Designing a nanobody against a CBS domain-containing protein from Bowmanella

Target, a CBS domain-containing protein from Bowmanella, numbered sequentially along the chain shown: MRIGDLPLRTVIRYVKTTDTLETARQQMLKTNVSSLLVVDSQAAPKAILTSRDMLKVSSTEHVPIASLASRPLLTLSEDADMRQACSLMLEHGCHHVVVVRNEDVVGVLSSLDIVAYYLSL
Starting binder, a nanobody numbered the same way rather than by an antibody scheme: QVQLQESGGGLVQAGGSLRLSCAASGTELRLFIVGWYRQAPGKQREWVAGINPDGSSYYADFVKGRFTISRDNAKNTVFLQMNSLKPEDTAVYYCNRLRIESGSSGSPWGKGTQVTVSS

Predicted complex (target, then binder):
């Protein structure tokens, strides 16, 4: 089973590296999502910001997103299998991976998506 | 080689409507996340709207229900229907697929299509 065959999360909400964590928090609340794709001024993906990241600061009001976006964006080919996705998440202690076809983003895979797949067997 | 071409811009009075088109060659747009972006003079390019492979769409907050993104797979074209236009919407509008940055160069942007909204 290729990860590209899963019903990936394709609804991607964006925030910019120059936005504040408050902007991101409001986006998550308004759209009922727990993660956002962080892009730079050229619209290139740089990170996935999660609701858990909000716990790392005492206030979101004036904290720029760039202050938390130091980790490399984890990507995986849509042709990868589930084991490769699990291994990557465990190795990096992350719960989200950007799925690509060549260099085009096709979605985001979460650890919960993997759990849902195994429950459907 | 993938190429995207924007069209449909023009001069319109405030409150008016325009429909922008993003036609692709060298690939099928339905396979990708496609976005509309805009850039006013002296400002950074900003995201406007996006459409996912499954057809679902999403919008920047400033759109506030005025714009609709859609796709026609037979024409390999993504559209942006823009209603209730305001002078603040004046910009060059671009479409592009969502891509990760490669080490050789970033994705080239097209020439865009100028939208001018007069009061």
């Amino acid at each position: 089973m290729r990860i590209g065959d899963l019903p990936l999360r394709t609804v991607i909400r964006y925030v910019k590296t120059t936005d504040t964590l408050e902007t991101a928090r409001q986006q998550m609340l308004k759209t009922n999502v727990s993660s956002l794709l962080v892009v730079d001024s050229q619209a290139a993906p740089k990170a996935i910001l999660t609701s858990r990241d909000m716990l790392k600061v005492s206030s979101t009001e004036h904290v720029p997103i760039a202050s938390l976006a130091s980790r490399p964006l984890l990507t995986l080919s849509e042709d990868a299998d589930m084991r490769q996705a699990c291994s990557l998440m465990l190795e990096h202690g992350c719960h989200h991976v950007v799925v690509v076809r060549n260099e085009d983003v096709v979605g985001v895979l979460s650890s919960l998506d993997i759990v849902a797949y195994y429950l459907s067997l | 080689q993938v190429q995207l071409q924007e069209s449909g811009g023009g001069l319109v009075q405030a409150g008016g409507s325009l429909r922008l088109s993003c036609a692709a060659s060298g690939t099928e747009l339905r396979l990708f996340i496609v976005g509309w972006y805009r850039q006013a003079p002296g400002k950074q390019r900003e995201w406007v709207a996006g459409i996912n492979p499954d057809g679902s769409s999403y919008y920047a907050d400033f759109v506030k229900g005025r714009f609709t993104i859609s796709r026609d797979n037979a024409k390999n074209t993504v559209f942006l229907q823009m209603n209730s236009l305001k002078p603040e919407d004046t910009a060059v509008y671009y479409c592009n697929r969502l891509r990760i940055e490669s080490g050789s160069s970033g994705s080239p942007w097209g020439k865009g299509t100028q939208v001018t909204v007069s009061s």

Every structure and every outcome below is computed by a structure prediction model, and none has been checked by experiment.

Problem: Arg99 lies in CDR3 of the starting design, which is the first incumbent. The candidate carries one mutation, Arg99Ser. What does a short, uncharged side chain do here?

Solution: Arg99Ser comes out behind in the prediction, by a plain margin, so the starting design remains the incumbent. Arg99 packs against the target's Glu103 and Asp104 and forms salt bridges with both. The model gives no reliable placement for Ser99, but serine carries no charge and cannot replace those salt bridges, which probably accounts for some of the loss.

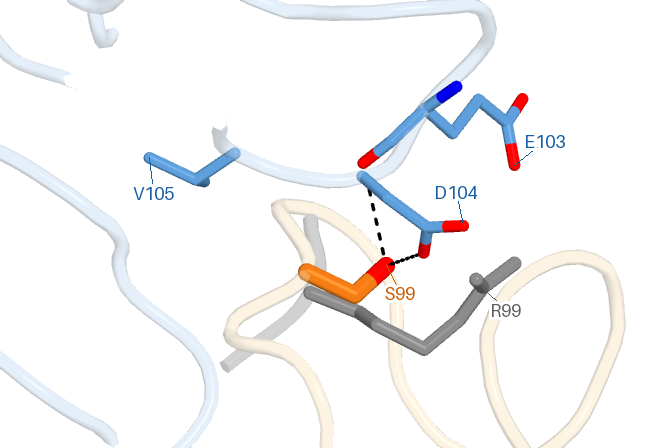
Arg99Ser in close-up, with the old arginine in gray, the new serine in orange and the target's Glu103, Asp104 and Val105 in blue. Throughout, dashed lines are the polar contacts of just the one model drawn; only those that persist from model to model count as bonds in the text.

Problem: The next candidate changes two loops of the incumbent at once. Leu31Trp puts a large aromatic side chain in CDR1, and Arg97His replaces a long basic side chain in CDR3. How does the pair fare?

Solution: The pair is predicted to weaken binding by a large margin, and neither mutation is kept. In the incumbent, the backbone of Leu31 hydrogen-bonds to the target's Arg101, while Arg97 packs on Asp104 and forms a salt bridge with it. Neither new side chain is placed dependably. Histidine is often uncharged at neutral pH, so a weaker pairing with Asp104 is a plausible factor, but the two effects cannot be separated.

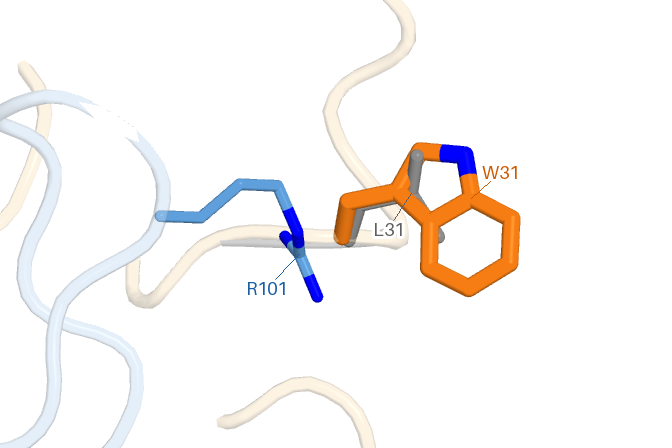
Leu31Trp near the target's Arg101, with the variant laid onto the pose of the earlier design.

Problem: Back at CDR3 position 99, the candidate is Arg99Tyr, again a single mutation. Does an aromatic ring with a hydroxyl group suit this spot?

Solution: Predicted affinity is plainly lower, and Arg99 stays. The arginine's partners are the acidic target residues Glu103 and Asp104. Tyrosine is large enough to make contact but is normally uncharged, so the likeliest reason is the loss of charge pairing. The new side chain has no trustworthy position in the model, so its own contacts remain unknown.

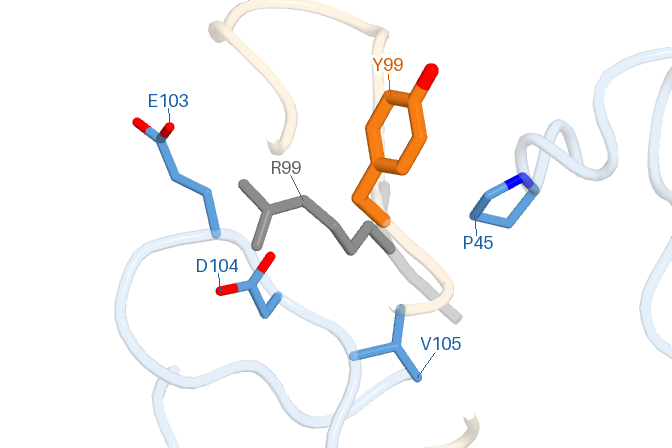
Arg99Tyr in close-up, with the target's Pro45, Glu103, Asp104 and Val105.

Problem: Two neighbors in CDR3 change together in this candidate. Arg99Lys keeps a positive charge, and Ile100Phe swaps a branched aliphatic side chain for an aromatic one. What is the combined effect on the incumbent?

Solution: The predicted effect is strongly negative, and both mutations are dropped. Arg99 makes salt bridges with the target's Glu103 and Asp104. Ile100 packs on Thr75, Val100 and Glu103, and its backbone pairs with that of Glu103. Phenylalanine's greater bulk may fit poorly, but neither residue is confidently placed and the pair does not show which mutation does the harm.

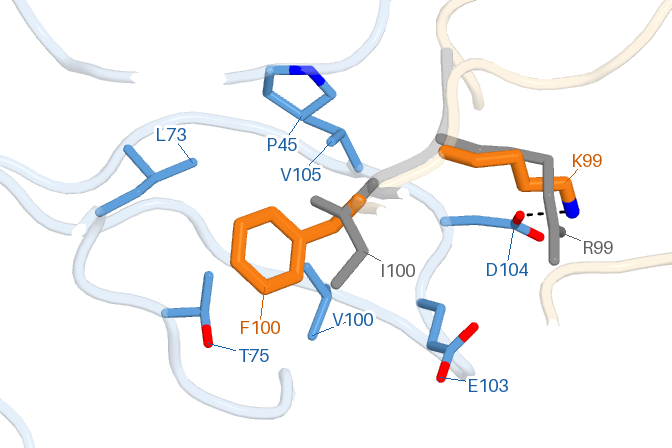
Ile100Phe and Arg99Lys in close-up, among target residues that include Pro45, Thr75, Val100, Glu103 and Asp104.

Problem: Ile100 in CDR3 is now changed alone, to the longer and more flexible methionine. What does Ile100Met do?

Solution: Predicted affinity is essentially unchanged, so the incumbent keeps Ile100. The backbone hydrogen bond with the target's Glu103 survives. The side chain trades its packing on Val100 and Glu103 for packing on Pro45, Leu73 and Val105, and holds on to Thr75. Both side chains are nonpolar and similar in size, which may be why the exchange comes out even.

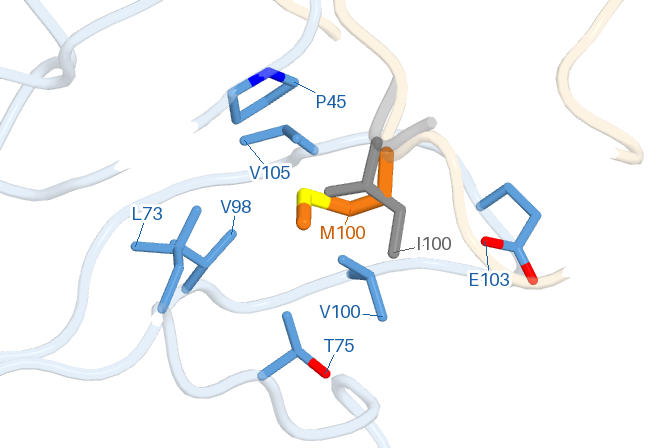
Ile100Met in close-up, with target residues that include Pro45, Leu73, Thr75, Val100, Glu103 and Val105.

Problem: Arg97 sits near the start of CDR3. The candidate makes the single mutation Arg97Tyr, giving up a positive charge for an aromatic ring. Which way does the prediction move?

Solution: It moves sharply down: Arg97Tyr is predicted to weaken binding by a large margin, and the incumbent is unchanged. Arg97 packs on the target's Asp104 and forms a salt bridge with it, which an uncharged tyrosine cannot do. How much of the drop this explains is uncertain, because the model does not settle on a position for Tyr97.

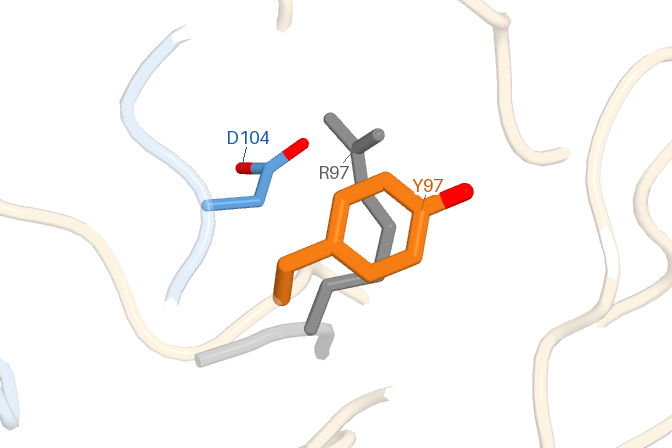
Arg97Tyr in close-up beside the target's Asp104.

Problem: Tyr58 lies in CDR2. The candidate, Tyr58Asn, replaces its broad aromatic side chain with a small polar amide. What happens?

Solution: Tyr58Asn comes out ahead in the prediction by a plain margin and becomes part of the incumbent. Tyr58 packs on the target's Arg13, whereas Asn58 makes only light contact with Val11, Ile12, Arg13 and Tyr14. On paper that looks like a loss of packing, so these contacts do not explain the gain.

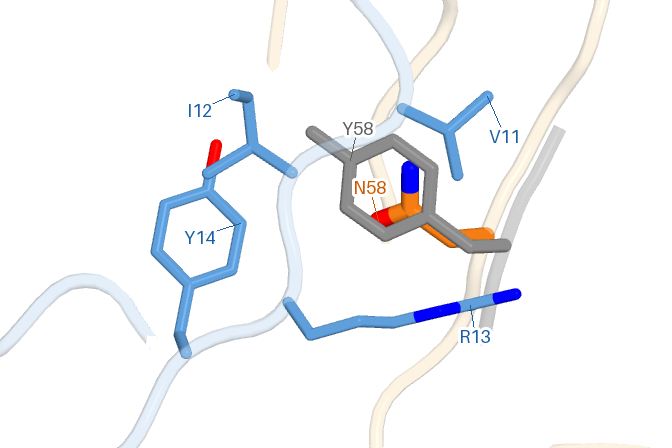
Tyr58Asn in close-up, with the target's Val11, Ile12, Arg13 and Tyr14.

Problem: This candidate adds three mutations to the incumbent: Leu31Asp in CDR1, and Leu98Met and Glu101Ser in CDR3. One introduces a negative charge, one exchanges nonpolar side chains, and one removes a negative charge. What is the net result?

Solution: Together they are predicted to strengthen binding, plainly so, and all three are carried forward. Asp31 now packs on the target's Arg101 and forms a salt bridge with it, a sensible match of opposite charges. Met98 keeps Leu98's contacts with Tyr14, Pro45 and Val105, including the backbone pairing with Val105, and adds Leu37 and Ala43. Ser101 gives up Glu101's packing on Ala44 and lightly touches Glu103. Elsewhere, Asn58 gains a side-chain hydrogen bond to the backbone of Ile12. The credit belongs to the set, since no single mutation is isolated.

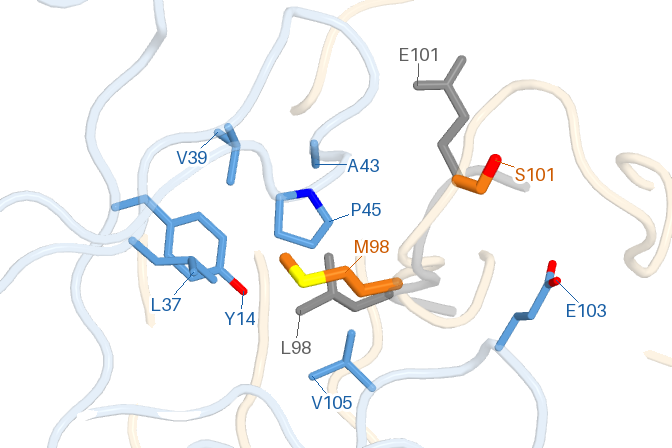
Leu98Met and Glu101Ser in close-up, with target residues that include Tyr14, Leu37, Ala43, Pro45, Glu103 and Val105.

Problem: Two mutations are made to the updated incumbent. Pro53Tyr places an aromatic residue in CDR2, and Met98Leu restores the original CDR3 side chain. How does this candidate compare?

Solution: It falls far behind in the prediction, and the incumbent keeps Pro53 and Met98. Tyr53 does gain packing on the target's Thr10, where Pro53 only brushes Val106. Leu98 retains Tyr14 and the backbone pairing with Val105 but loses Leu37, Ala43 and Pro45. Asp31 also loses its salt bridge with Arg101. The lost contacts plausibly outweigh the new one, though the two mutations cannot be told apart.

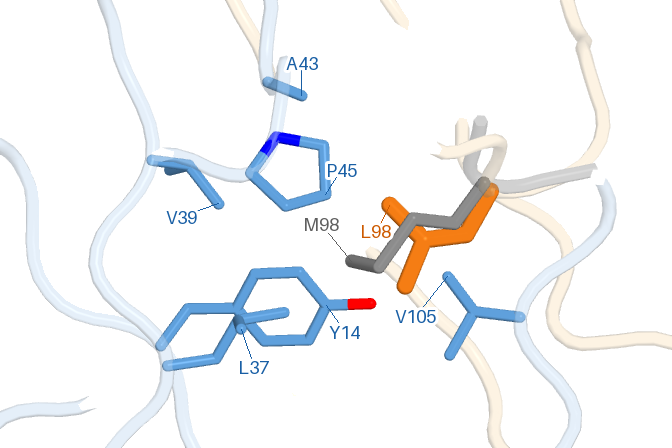
Met98Leu in close-up, with target residues that include Tyr14, Leu37, Ala43, Pro45 and Val105.

Problem: The candidate combines Asn58Met in CDR2 with Arg99Val in CDR3, so two polar or charged side chains become nonpolar. Does the interface accept them?

Solution: Predicted affinity is much lower, and neither mutation is adopted. Asn58's side chain hydrogen-bonds to the backbone of the target's Ile12 and Tyr14; Met58 still packs on Arg13 and Tyr14 but makes no such bond. Val99 packs on Glu103 and Asp104 without Arg99's salt bridges to them. The likely reason is that nonpolar side chains cannot replace these polar interactions, with the share of each unknown.

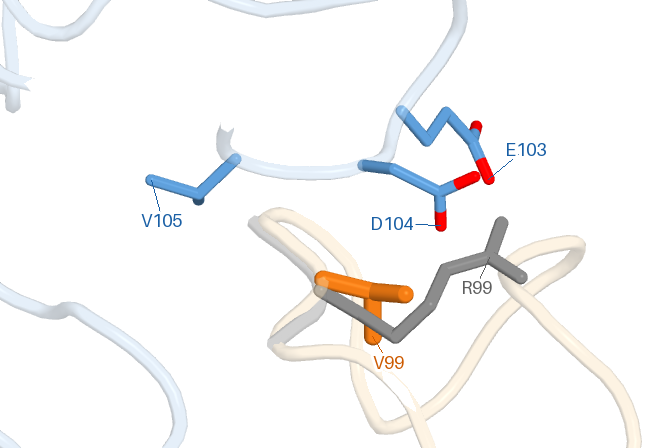
Arg99Val in close-up, with the target's Glu103, Asp104 and Val105.

Problem: Three mutations come together here: Phe32Trp in CDR1, and Arg97Tyr and Ile100Asn in CDR3. What does the incumbent gain or lose?

Solution: The predicted effect is negative and large, so all three are set aside. Trp32 keeps Phe32's packing on the target's Arg101, Asp104 and Val106 and adds Val105. Tyr97 still packs on Asp104 but loses the salt bridge. Asn100 gains a side-chain hydrogen bond to Glu103 yet gives up packing on Pro45 and Thr75, and Asp31 loses its salt bridge with Arg101. Polar asparagine probably suits this partly nonpolar patch poorly, but the trial does not isolate it.

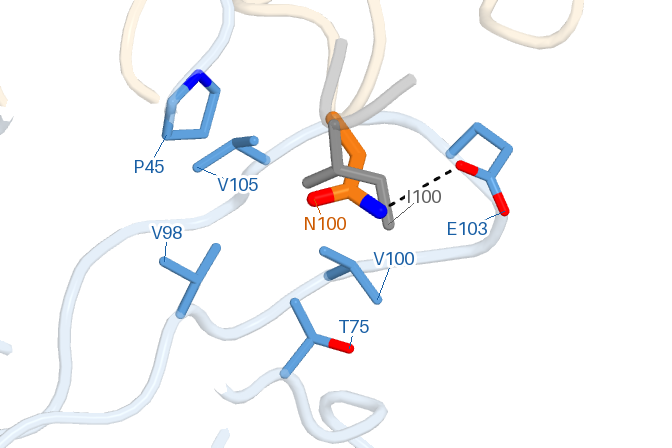
Ile100Asn in close-up, with target residues that include Pro45, Thr75, Val100, Glu103 and Val105.

Problem: Asp54 is in CDR2. The candidate, Asp54Gly, removes its side chain entirely. Is there a price?

Solution: None that the prediction can see: Asp54Gly ranks level with the incumbent, which keeps Asp54. The aspartate has no steady contact with the target, and Gly54 only grazes Thr10. Nearby, Ser56 gains a side-chain hydrogen bond to the backbone of Thr10, and Ser57 gains one from its own backbone to Arg13, without a visible benefit. A side chain that makes no lasting contact probably has little to lose.

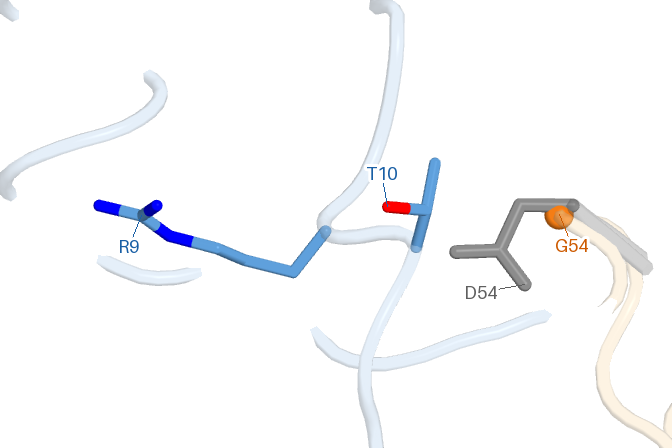
Asp54Gly in close-up, with the target's Arg9 and Thr10.

Problem: Two CDR3 mutations are paired in this candidate. Arg97Leu removes a positive charge, and Ile100Val trims a nonpolar side chain slightly. Where does the incumbent go from here?

Solution: The pair comes out ahead in the prediction by a plain margin, and both mutations join the incumbent. Leu97 still packs on the target's Asp104, though the salt bridge is gone. Val100 keeps all of Ile100's contacts: Pro45, Thr75, Val100 and Glu103, plus the backbone pairing with Glu103. Ser57 gains a backbone hydrogen bond to Arg13, while Ser104 loses one to Glu103. These contacts do not clearly explain the improvement, nor show which mutation brings it.

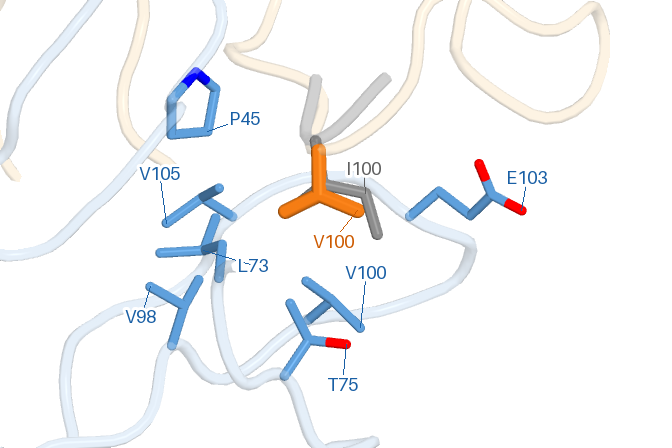
Ile100Val in close-up, with target residues that include Pro45, Thr75, Val100, Glu103 and Val105.

Problem: Val100 of the binder, in CDR3, becomes a short acidic residue in the single mutation Val100Asp. How is it received?

Solution: Badly: predicted affinity drops by a large margin, and Val100 stays. Asp100 gains a side-chain hydrogen bond to the target's Thr75 and keeps the backbone pairing with Glu103, but it loses packing on the target's Pro45 and Val100. A negative charge beside the acidic Glu103, in a spot that otherwise favors nonpolar contact, is the probable cause.

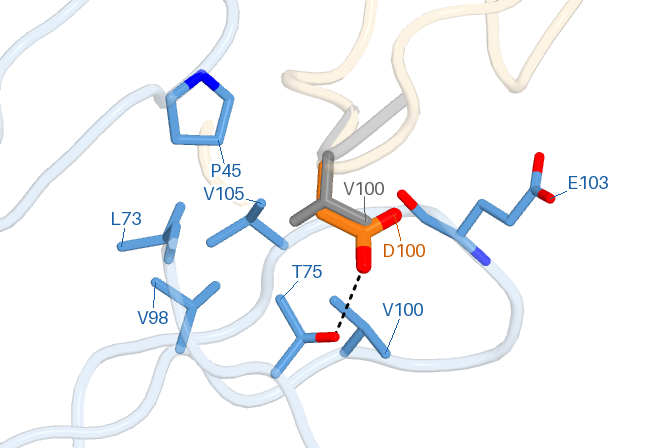
Val100Asp in close-up, with target residues that include Pro45, Thr75, Val100 and Glu103.

Problem: The candidate makes three side-chain swaps: Phe32Leu in CDR1, and Leu97Ser and Gly106Ser in CDR3. What do they do together?

Solution: They are predicted to weaken binding strongly, and the incumbent stands. Phe32 packs on the target's Arg101, Asp104 and Val106, whereas Leu32 reaches only Asp104. Ser97 exchanges Leu97's packing on Asp104 for a hydrogen bond to it. Position 106 makes only faint contact either way. Lost packing at positions 32 and 97 is a reasonable suspect, with the blame undivided.

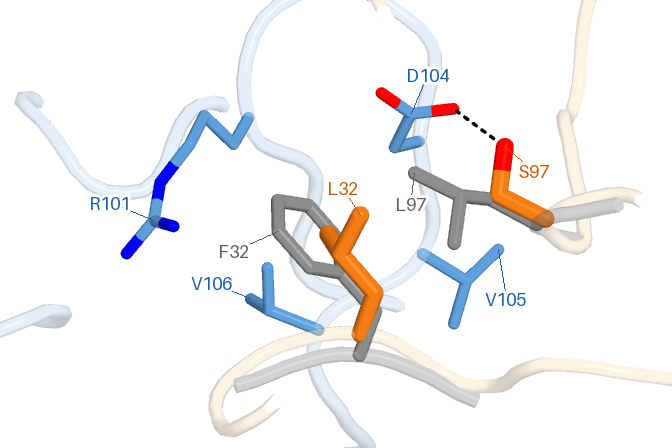
Phe32Leu and Leu97Ser in close-up, with the target's Arg101, Asp104, Val105 and Val106.

Problem: Ser56Tyr enlarges a small CDR2 side chain, and Ser107His does the same near the end of CDR3. Does the added size help the incumbent?

Solution: The candidate comes out plainly behind in the prediction, and both serines remain. Tyr56 packs on the target's Val11 and Arg13, where Ser56 only skims Arg13, and His107 touches Asp104 as lightly as Ser107 does. Meanwhile Trp47 loses its backbone pairing with Ser41, Asn52 its packing on Ile12, and Ser57 its backbone hydrogen bond to Arg13. The bulk may disturb these neighbors, at a cost above what the tyrosine gains.

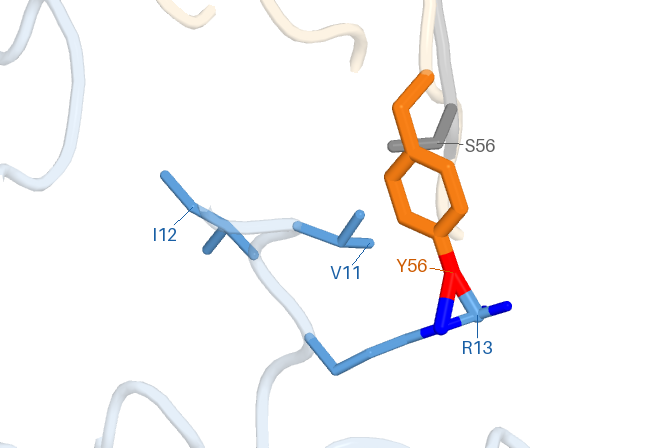
Ser56Tyr in close-up, with the target's Val11, Ile12 and Arg13.

Problem: Leucine enters twice in this candidate, as Phe32Leu in CDR1 and Ser56Leu in CDR2. How does the incumbent respond?

Solution: Predicted affinity is far lower, and neither leucine is kept. Leu32 holds Asp104 of the target but loses Phe32's packing on Arg101 and Val106. Leu56 gains packing on Arg13, yet the backbone pairing between Trp47 and the target's Ser41 disappears. Leucine is smaller than phenylalanine and not aromatic, which probably contributes, but the pair leaves the shares unresolved.

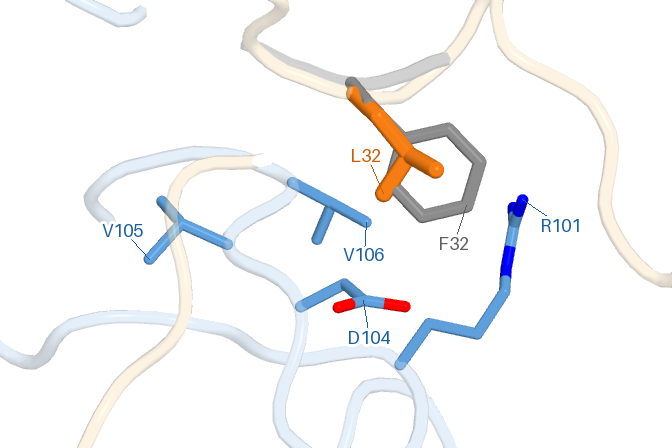
Phe32Leu in close-up, with the target's Arg101, Asp104, Val105 and Val106.

Problem: Asn52 sits in CDR2. The single mutation Asn52Asp keeps nearly the same size and shape but adds a negative charge. What follows?

Solution: Asn52Asp is predicted to weaken binding by a large margin, and Asn52 stays. Asp52 retains the side-chain hydrogen bond to the backbone of the target's Ile12 but loses the packing on that residue, and Ser57 loses its backbone hydrogen bond to Arg13. Since size barely changes, the added charge is the likely culprit, though the contacts alone do not prove it.

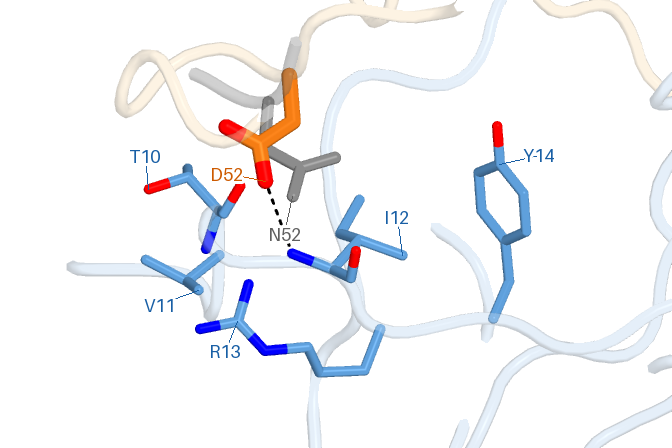
Asn52Asp in close-up, with target residues that include Thr10, Ile12, Arg13 and Tyr14.

The overall best is therefore the incumbent carrying Leu31Asp, Tyr58Asn, Arg97Leu, Leu98Met, Ile100Val and Glu101Ser, with a predicted affinity far above that of the starting design.

Final design: QVQLQESGGGLVQAGGSLRLSCAASGTELRDFIVGWYRQAPGKQREWVAGINPDGSSNYADFVKGRFTISRDNAKNTVFLQMNSLKPEDTAVYYCNLMRVSSGSSGSPWGKGTQVTVSS

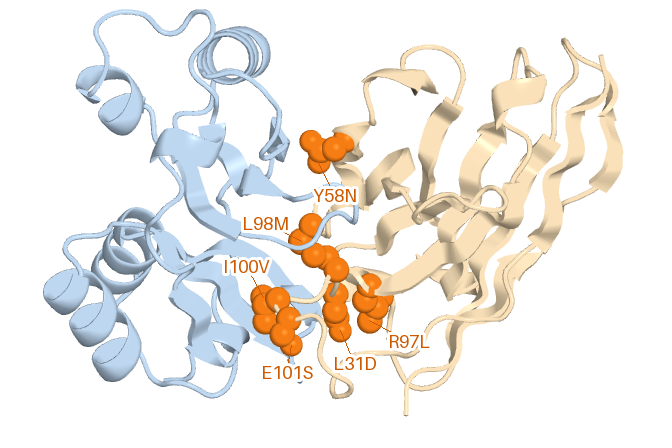
The whole final complex, with the target in pale blue, the binder in pale orange and the side chains that differ from the start as orange spheres.

What does this target want from a binder? The predictions favor a medium-sized nonpolar side chain at position 100, set against the target's Pro45, Thr75 and Val100. Valine and isoleucine serve, and methionine alone is neutral. Aspartate alone is strongly disfavored, while asparagine and phenylalanine fail only in combinations. At position 98, methionine spreads over Tyr14, Leu37, Ala43, Pro45 and Val105; it looks preferable to leucine, but always alongside other mutations.

Position 32 appears to want phenylalanine, since leucine and tryptophan both appear only in losing groups. Position 31 seems to suit aspartate, facing the target's Arg101, though it was never tested alone. Position 99 favors arginine near Glu103 and Asp104: serine and tyrosine each do worse alone, and lysine and valine do worse in pairs. Position 97 is less settled, with leucine succeeding in a pair and tyrosine failing alone, so a salt bridge to Asp104 is not essential.

In CDR2, asparagine is favored at position 58 over tyrosine, and at position 52 over aspartate, both in single tests. Position 56 probably should stay small, and position 54 tolerates change. The things to avoid are acidic groups at positions 52 and 100, loss of the arginine at 99, and extra bulk that gains one contact while neighboring ones disappear.